Antibody variants against the MGS-like domain of carbamoyl phosphate synthase

The surface covered by the antibody Fv comprised two helical stretches and an adjoining loop on the MGS-like domain of the Escherichia coli carbamoyl phosphate synthase large chain. All binding outcomes described here were predictions, drawn from modelled complexes rather than from measurement.

Target: STMKKHGRALLSVREGDKERVVDLAAKLLKQGFELDATHGTAIVLGEAGINPRLVNKVHEGRPHIQDRIKNGEYTYIINTTSGRRAIEDSRVIRRSALQYKVHYDTTLNGGFATAMALNADATEKVISVQEMHAQIK

Starting Fv: VH: EVQLVQSGAEVKKPGASVKVSCKASGYTSTKRWIHWVRQAPGQGLEWIGGIFLKFDLIFYRRKFQGRVTMTADTSTSTVYMELSSLRSEDTAVYYCARGGNPPSKDLGYWGQGTLVTVSS VL: DVQVTQSPSSLSASVGDRVTITCRSSQSLMNPHGKDFLSWYLHKPGKAPQLLIYEASTRASGVPDRFSGSGSGTDFTLTISSLQPEDFATYYCQQAYSQRLTFGQGTKVEIK

Computed backbone of the complex, before any changes:
């Protein structure tokens, strides 16, 4: 394992994704990530035996997700949304992730693909570029 | 009724490896952490590592990284801890322990302990 | 890594004494449900450790009422209200908030 495959991942998912987020969290932990999660996601992970560090949503008081993104704490973010309030919160997170160039997924399928790519990449970033050509699959 | 039964005492020479088993009975759930904890003479309890059976998710204390390997055989409800490159300071009683029902994090069930003696 | 530190490392006491042991964590152990993931154990030579208190203040099944846990966040206390002959042992706190567990260094309670 290398520093590039290890880092801190933020998990914040909608209710419909909470069952599957446990499997993703386990895969990220096997990759060597440390985990942060917002309150609702952290509850589900905890009930499944996985203990992330709690992080506040923007409106829940400081330090919150945006603060931690600005501080460079994350190398990966997955944030899925439903409902008006969650869309507004996720817009702030997405904007901050783009500004600070943090890899960001909006679906669990994307998250699983990212986790698989990190695990499989033993040869170099060159393969990742070639895989982009094959993304039609 | 949960019981954890460990393999018997071992005497090893420096540089060797030891593999201790921990067989669980009275349950079949893979949704539990199994931890290994040791106590050397005159020392406190020291966590070595843990395995979450469902995901084969493994964490080691950093001090043991590279010398310890934990594995599980879910068909026999048995977890193994192998410690390599043994030194005299590895002489200790080694315990396995099961975590409680998540989100509870207590270690309520303990094996009887396995004495590993490393002597030249 | 989350570190926990016990105080004192040892103490001498008589049967009937009130005993207090403290444990401090390098970070908050509180989970999203407001429970603190801090446990206390009793350990005697030749026997497996025995869980006394979990979630900072919840007494494990079969543990006498003289044992109580208190505290929240980063500061925790185990209290034995009236020490009995069987209570001379070494006591450990342990955090389970992170995936890597940490035990305190232990507090030996000896007969005076």

Binder residues are marked HC (heavy chain) or LC (light chain) and numbered sequentially along each chain; unmarked residues belong to the target. Each variant was built on the best design so far, the template, which changed only where stated.

The first variant combined HC Trp33→Ser, LC Pro32→Tyr and LC Ser98→Asp. The tryptophan had hydrogen-bonded to the Gly49 backbone and the proline's backbone to His39, while the serine grazed Asn51. The mutations had no appreciable effect on predicted binding. Both bonds disappeared and the aspartate lay near like-charged Glu34, but the tyrosine covered Ala42, Ile43, Gly46 and Leu54, perhaps compensating.

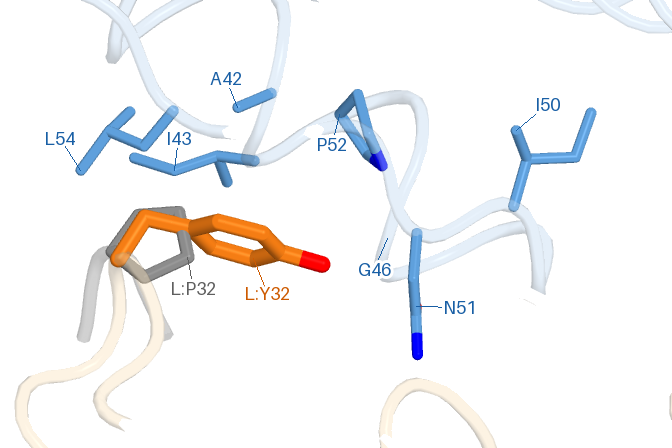
LC Pro32→Tyr beside Ala42, Ile43 and Leu54, with the old side chain gray, the new orange and target residues blue. In every panel, a dashed line is a polar contact in that particular model; some don't hold up in repeat predictions, and the text doesn't count them.

HC Phe55→Tyr altered a ring resting on Val22 and Ala26, and came with HC Lys105→Asn and LC Met30→Leu, at sites of little or no contact. With these mutations, affinity was predicted to increase, and the variant became the template. The tyrosine kept the same packing and backbone bond to Lys30, and neither companion made steady contact, so the contacts left the gain unexplained.

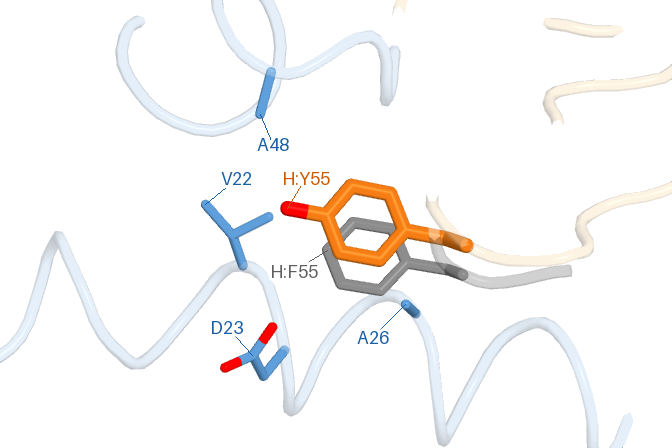
HC Phe55→Tyr beside Val22, Asp23 and Ala26.

HC Tyr55→Phe reversed that ring change, alongside HC Pro102→Thr and LC Pro32→Val. The HC proline had lain against Glu47 and Gly49, the LC proline against His39, Ala42, Ile43 and Leu54. Predicted affinity afterwards was greatly reduced. The threonine made no steady contact, and backbone bonds to Lys30 and His39 vanished, although the valine preserved the packing. Losing two rigid prolines together may have loosened the loops.

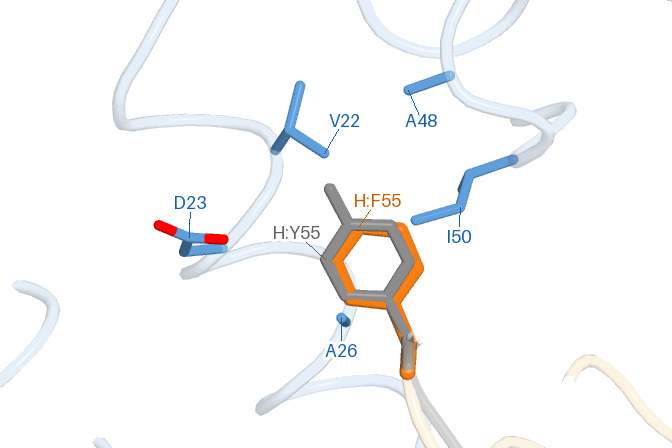
HC Tyr55→Phe beside Val22, Ala26 and Ile50.

The same prolines were replaced by HC Pro102→Phe and LC Pro32→Ala, while HC Phe52→Ala removed a ring lying on Gly49. In the model, this set appeared to impair binding severely. The LC alanine retained the His39 bond, but the new phenylalanine reached only Glu47. Gly49 lost both packing partners and its bond to HC Trp33, suggesting that uncovering it was costly.

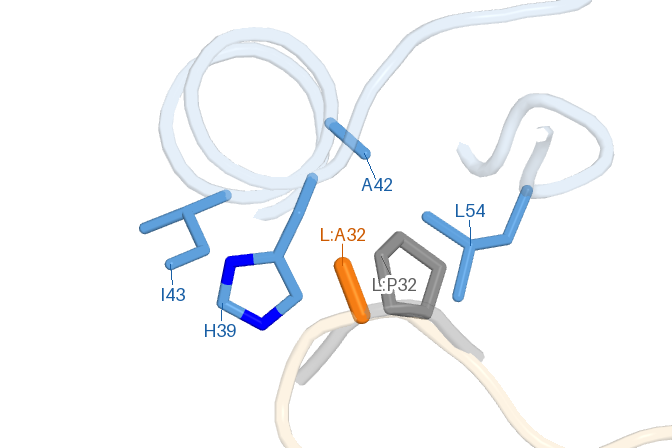
LC Pro32→Ala near His39 and Ala42, with the old binder laid onto the new pose.

HC Phe52→Leu, HC Tyr55→Phe and LC His33→Leu changed residues that had touched Gly49, the Val22–Ala26 patch and Ile43, respectively. They left predicted binding about the same. The histidine's hydrogen bond was lost, but each replacement still covered its patch, which probably sufficed.

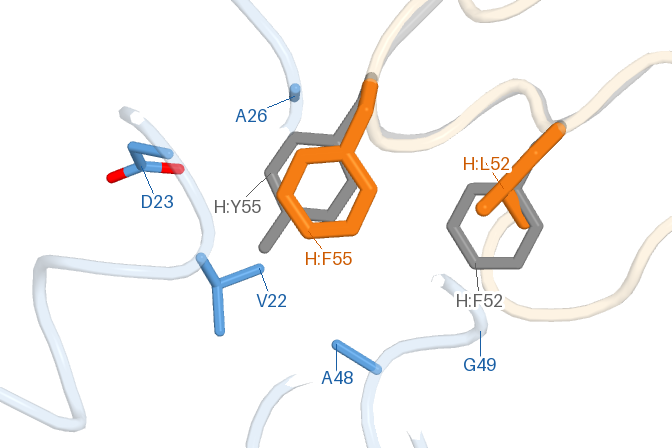
HC Tyr55→Phe and HC Phe52→Leu near Val22, Ala26 and Gly49, with the old binder laid onto the new pose.

LC Pro32→Ala, beside His39, was next combined with LC Gln99→Asn, where the glutamine had leaned on Asn51, and HC Arg32→Tyr, which had no steady partner. Affinity was expected to rise with these changes, and all three were carried forward. The alanine kept its backbone bond despite reduced packing, and the asparagine added a bond to the Asn51 backbone. The shorter amide plausibly fitted this loop better, though its contribution was not isolated.

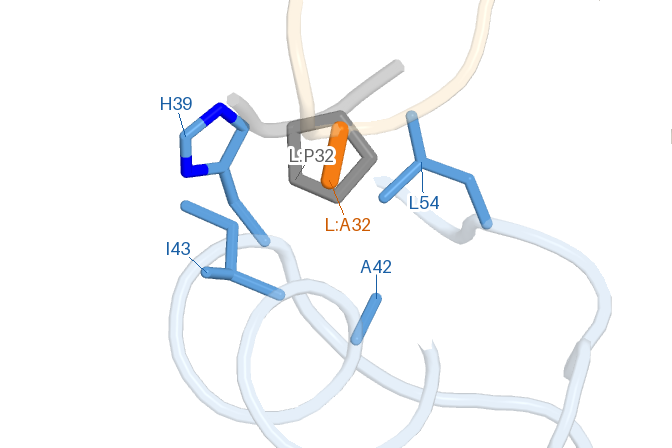
LC Pro32→Ala beside His39, Ala42, Ile43 and Leu54.

HC Phe52→Leu, over Ala48 and Gly49, was then joined by LC Asn31→Phe and LC Phe37→Leu; the asparagine had only brushed Leu54, and LC Phe37 lacked steady contact. Computed affinity afterwards was essentially unchanged. The new ring met Ala42, Gly46, Asn51 and Pro52, but LC His33 released Ile43 and the HC leucine missed Ala48, so gains and losses may have cancelled.

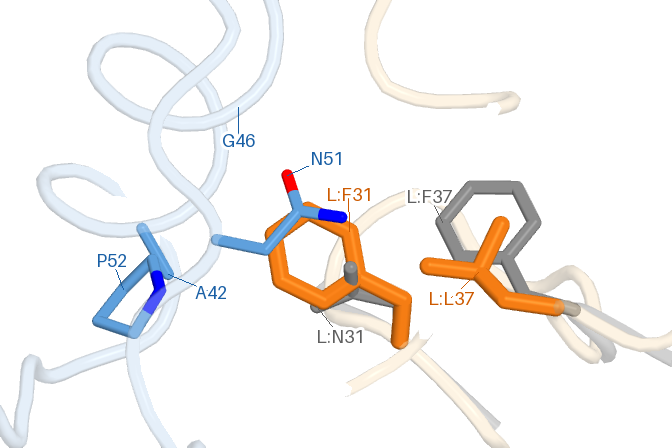
LC Asn31→Phe and LC Phe37→Leu near Ala42, Gly46, Asn51 and Pro52.

Another variant paired LC Asn31→Phe and LC Phe37→Leu with HC Asn101→Ser, all at sites with little or no contact. It appeared to have no effect on modelled binding. The ring settled as before and LC His33 again lost Ile43, consistent with a trade between neighbouring residues.

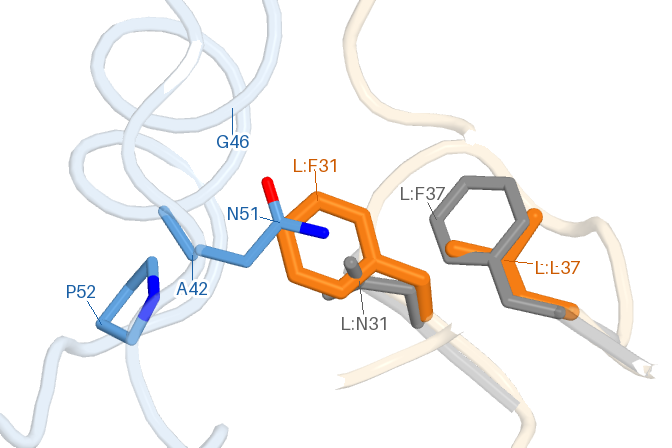
LC Asn31→Phe and LC Phe37→Leu beside Ala42, Asn51 and Pro52.

HC Leu57→Val shortened a side chain that had spanned Ala26, Leu29, Lys30 and Ile50, while LC His33→Lys and LC Asn99→Thr replaced residues bonded to the Ile43 and Asn51 backbones. Together they weakened predicted binding sharply. Both bonds were lost, and the valine reached only Ala26 and Leu29. New salt bridges, from the lysine to Glu47 and from HC Asp56 to Lys30, apparently could not make up for the poorer fit.

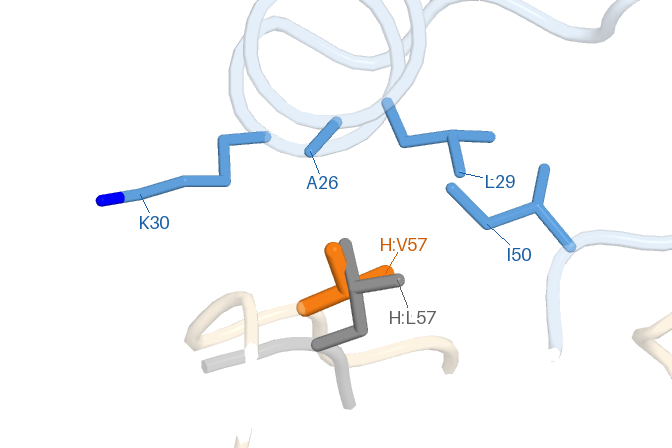
HC Leu57→Val among Ala26, Leu29, Lys30 and Ile50.

HC Tyr55→Glu, LC Asn99→Gln and LC Arg100→Lys altered the ring on Val22 and Ala26, the amide on Asn51 and a marginal neighbour of Glu34. With these mutations, affinity was predicted to fall steeply. The glutamine kept the backbone bond but not the packing. The glutamate lost Val22 and sat near Asp23, making charge repulsion and lost hydrophobic cover likely contributors.

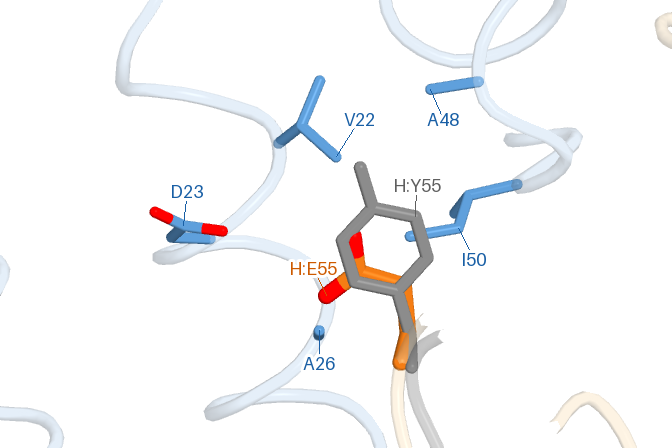
HC Tyr55→Glu beside Val22, Asp23 and Ala26.

HC Gly99→Val and HC Asn101→Ser, neither at a steady contact, were tried with LC Asn31→Phe, at the edge of Leu54. Predicted affinity afterwards was slightly improved, and this became the template. The ring lay on Ala42 and Pro52, the backbones of HC Pro103 and LC Tyr97 bonded to Asn51, and HC Asp56 paired with Lys30. Since the serine and phenylalanine had been neutral alongside LC Phe37→Leu, the margin may have come from the valine shaping its loop or from retaining LC Phe37.

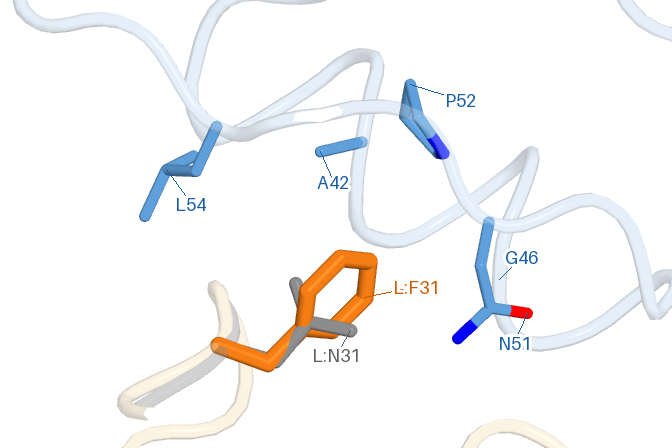
LC Asn31→Phe beside Ala42, Pro52 and Leu54.

HC Pro102→Phe, HC Asn105→Ser and LC His33→Asn replaced residues that had covered Gly49, grazed Asn51 and rested on Ile43, respectively. They appeared to impair modelled binding slightly. The phenylalanine spread across Glu47, Ala48 and Gly49, but Ile43 was almost released and LC Asn99 lost a bond to Asn51, which perhaps outweighed the added packing.

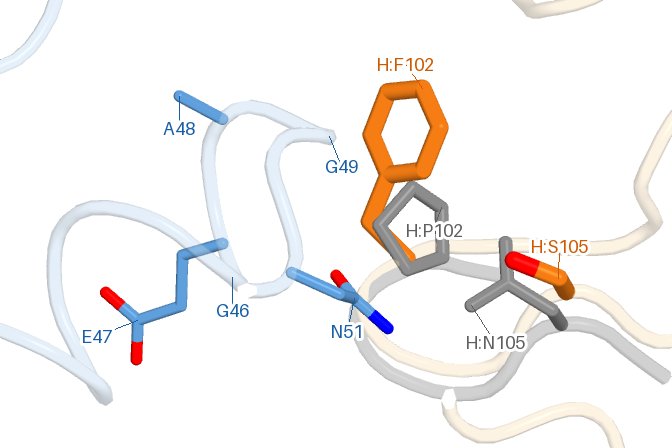
HC Pro102→Phe and HC Asn105→Ser near Glu47, Ala48, Gly49 and Asn51.

HC Trp33→Leu and HC Phe52→Leu exchanged both aromatic partners of Gly49, accompanied by HC Asn105→Ser near Asn51. The combination weakened predicted binding. The pose shifted and the tryptophan's bond disappeared, although the serine bonded to Asn51. Each ring had been replaced in an earlier variant without net cost, so removing both may have been the difficulty.

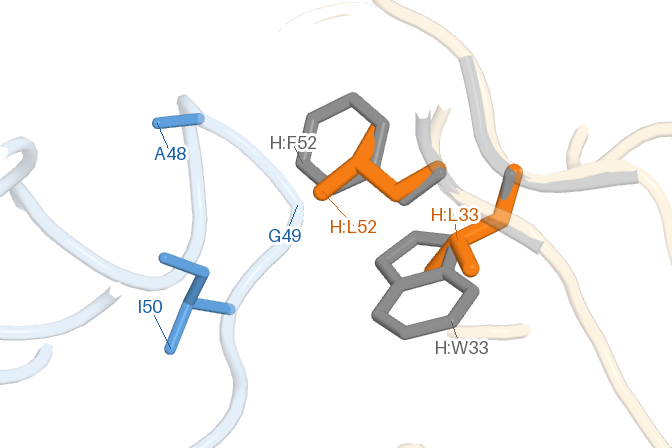
HC Phe52→Leu and HC Trp33→Leu near Ala48, Gly49 and Ile50, with the old binder laid onto the new pose.

HC Pro103→Asn replaced a residue that had sat on Gly46 and bonded through its backbone to Asn51; HC Asn105→Ser and LC Ala96→Asn changed two that scarcely reached Asn51. Affinity was expected to decrease with this set. HC Asn103 touched Gly46 and Glu47, but neither it nor LC Tyr97 held the backbone bond to Asn51. The proline's rigidity had possibly supported that arrangement.

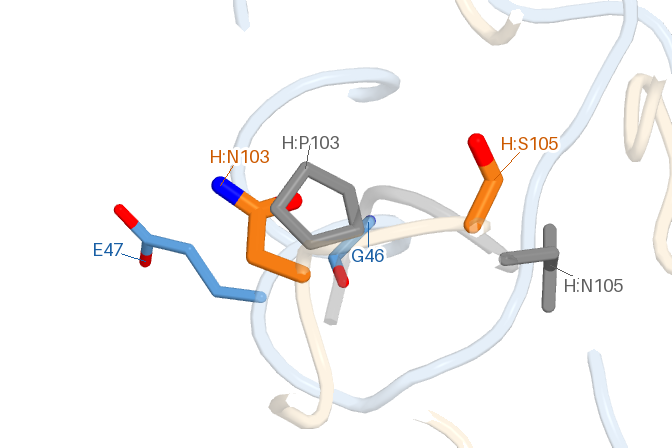
HC Pro103→Asn and HC Asn105→Ser near Gly46 and Glu47, with the old binder laid onto the new pose.

HC Tyr55→Phe, LC Phe31→Asn and LC Asn99→Gln restored starting residues where the template had touched Val22 and Ala26, Ala42 and Pro52, and Gly49 and Asn51, respectively. Computed affinity afterwards was reduced. The HC ring still packed but lost the Lys30 backbone bond, the asparagine merely skimmed Leu54, and the glutamine made no hydrogen bonds to the target. A looser hold on the target loop was a likely cause.

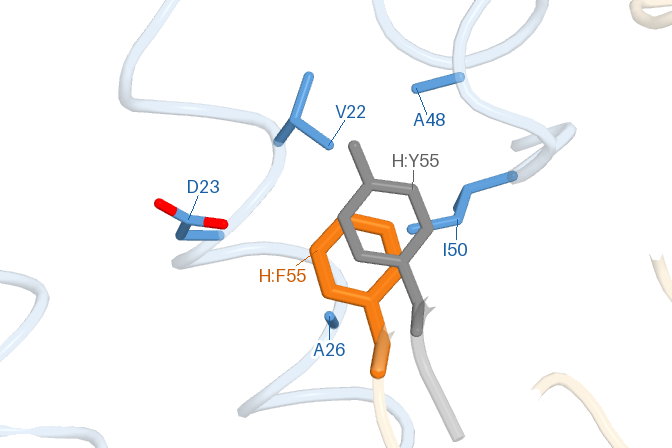
HC Tyr55→Phe beside Val22, Asp23, Ala26 and Ile50.

HC Pro103→Asn and LC Tyr97→Ile changed two backbone partners of Asn51, while LC Phe31→Val removed the ring on Ala42 and Pro52. This appeared to impair binding in the model. Both Asn51 bonds were lost, as was the tyrosine's bond to the Leu54 backbone, and the valine hardly reached Pro52. The result again suggested that the bonds around Asn51 mattered, without singling out one mutation.

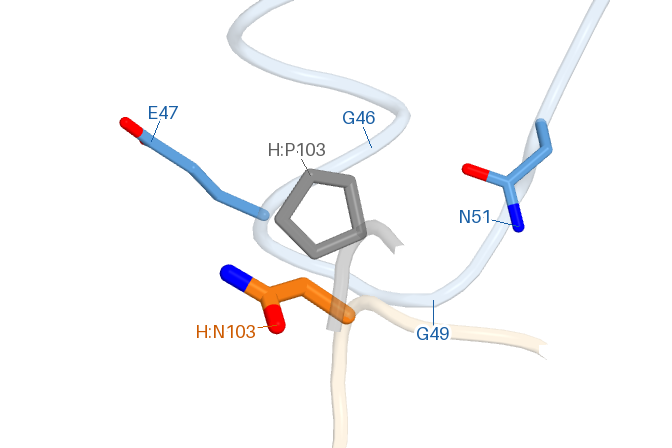
HC Pro103→Asn beside Gly46, Glu47 and Asn51.

LC Ala32→Pro, LC His33→Gln and LC Phe37→Leu altered residues that had bonded to His39, rested on Ile43 and brushed Asn51, respectively. They made little difference to predicted binding. The proline lacked the bond but lay against His39, Ile43 and Leu54, and the glutamine retained Ile43, which probably preserved enough of the fit.

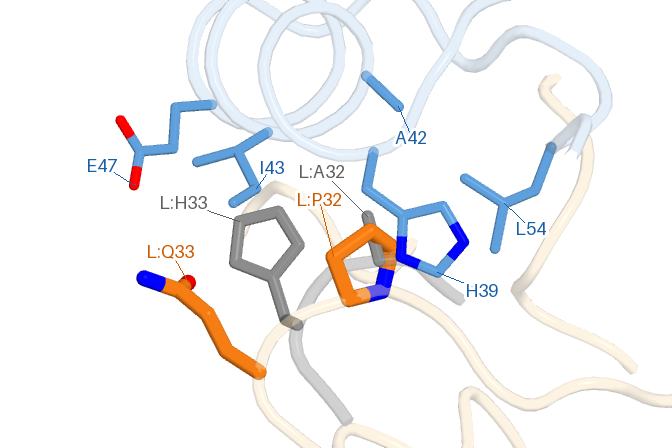
LC Ala32→Pro and LC His33→Gln near His39, Ile43 and Leu54.

The best design overall was therefore the template carrying HC Arg32→Tyr, Phe55→Tyr, Gly99→Val, Asn101→Ser and Lys105→Asn on the heavy chain, and LC Met30→Leu, Asn31→Phe, Pro32→Ala and Gln99→Asn on the light. It was predicted to bind far better than the starting Fv, with a confidently modelled interface.

Final Fv: VH: EVQLVQSGAEVKKPGASVKVSCKASGYTSTKYWIHWVRQAPGQGLEWIGGIFLKYDLIFYRRKFQGRVTMTADTSTSTVYMELSSLRSEDTAVYYCARVGSPPSNDLGYWGQGTLVTVSS VL: DVQVTQSPSSLSASVGDRVTITCRSSQSLLFAHGKDFLSWYLHKPGKAPQLLIYEASTRASGVPDRFSGSGSGTDFTLTISSLQPEDFATYYCQQAYSNRLTFGQGTKVEIK

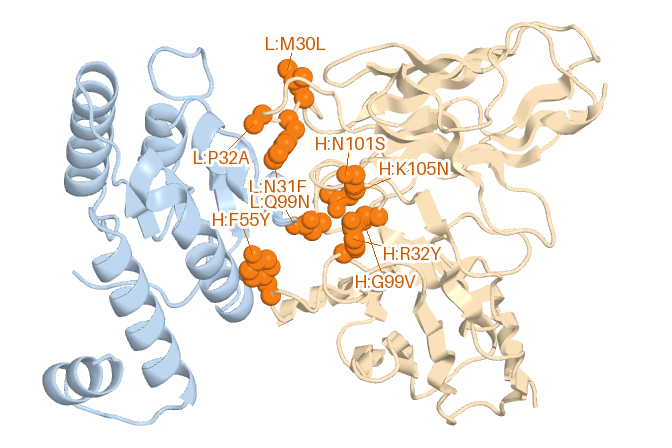
The final complex, with the target pale blue, the binder pale orange and side chains differing from the start as orange spheres.

Taken together, and allowing that mutations always came in groups, the predictions favoured a binder that held the target loop through hydrogen bonds: a short amide at LC 99, supported by the backbones of HC Pro103 and LC Tyr97 around Asn51. Gly49, having no side chain, suited close cover by HC Trp33, HC Phe52 and HC Pro102. The helix bearing Val22, Ala26 and Leu29 favoured an aromatic ring at HC 55 and leucine at HC 57, with the unvaried HC Phe59 alongside. Around Ala42 and Ile43 the target was more permissive, accepting phenylalanine at LC 31, alanine or proline at LC 32 and several side chains able to reach Ile43 from LC 33. The predictions disfavoured variants that put an acid beside Asp23, shortened HC Leu57, replaced either HC proline, or removed several partners of Gly49 or Asn51 at once.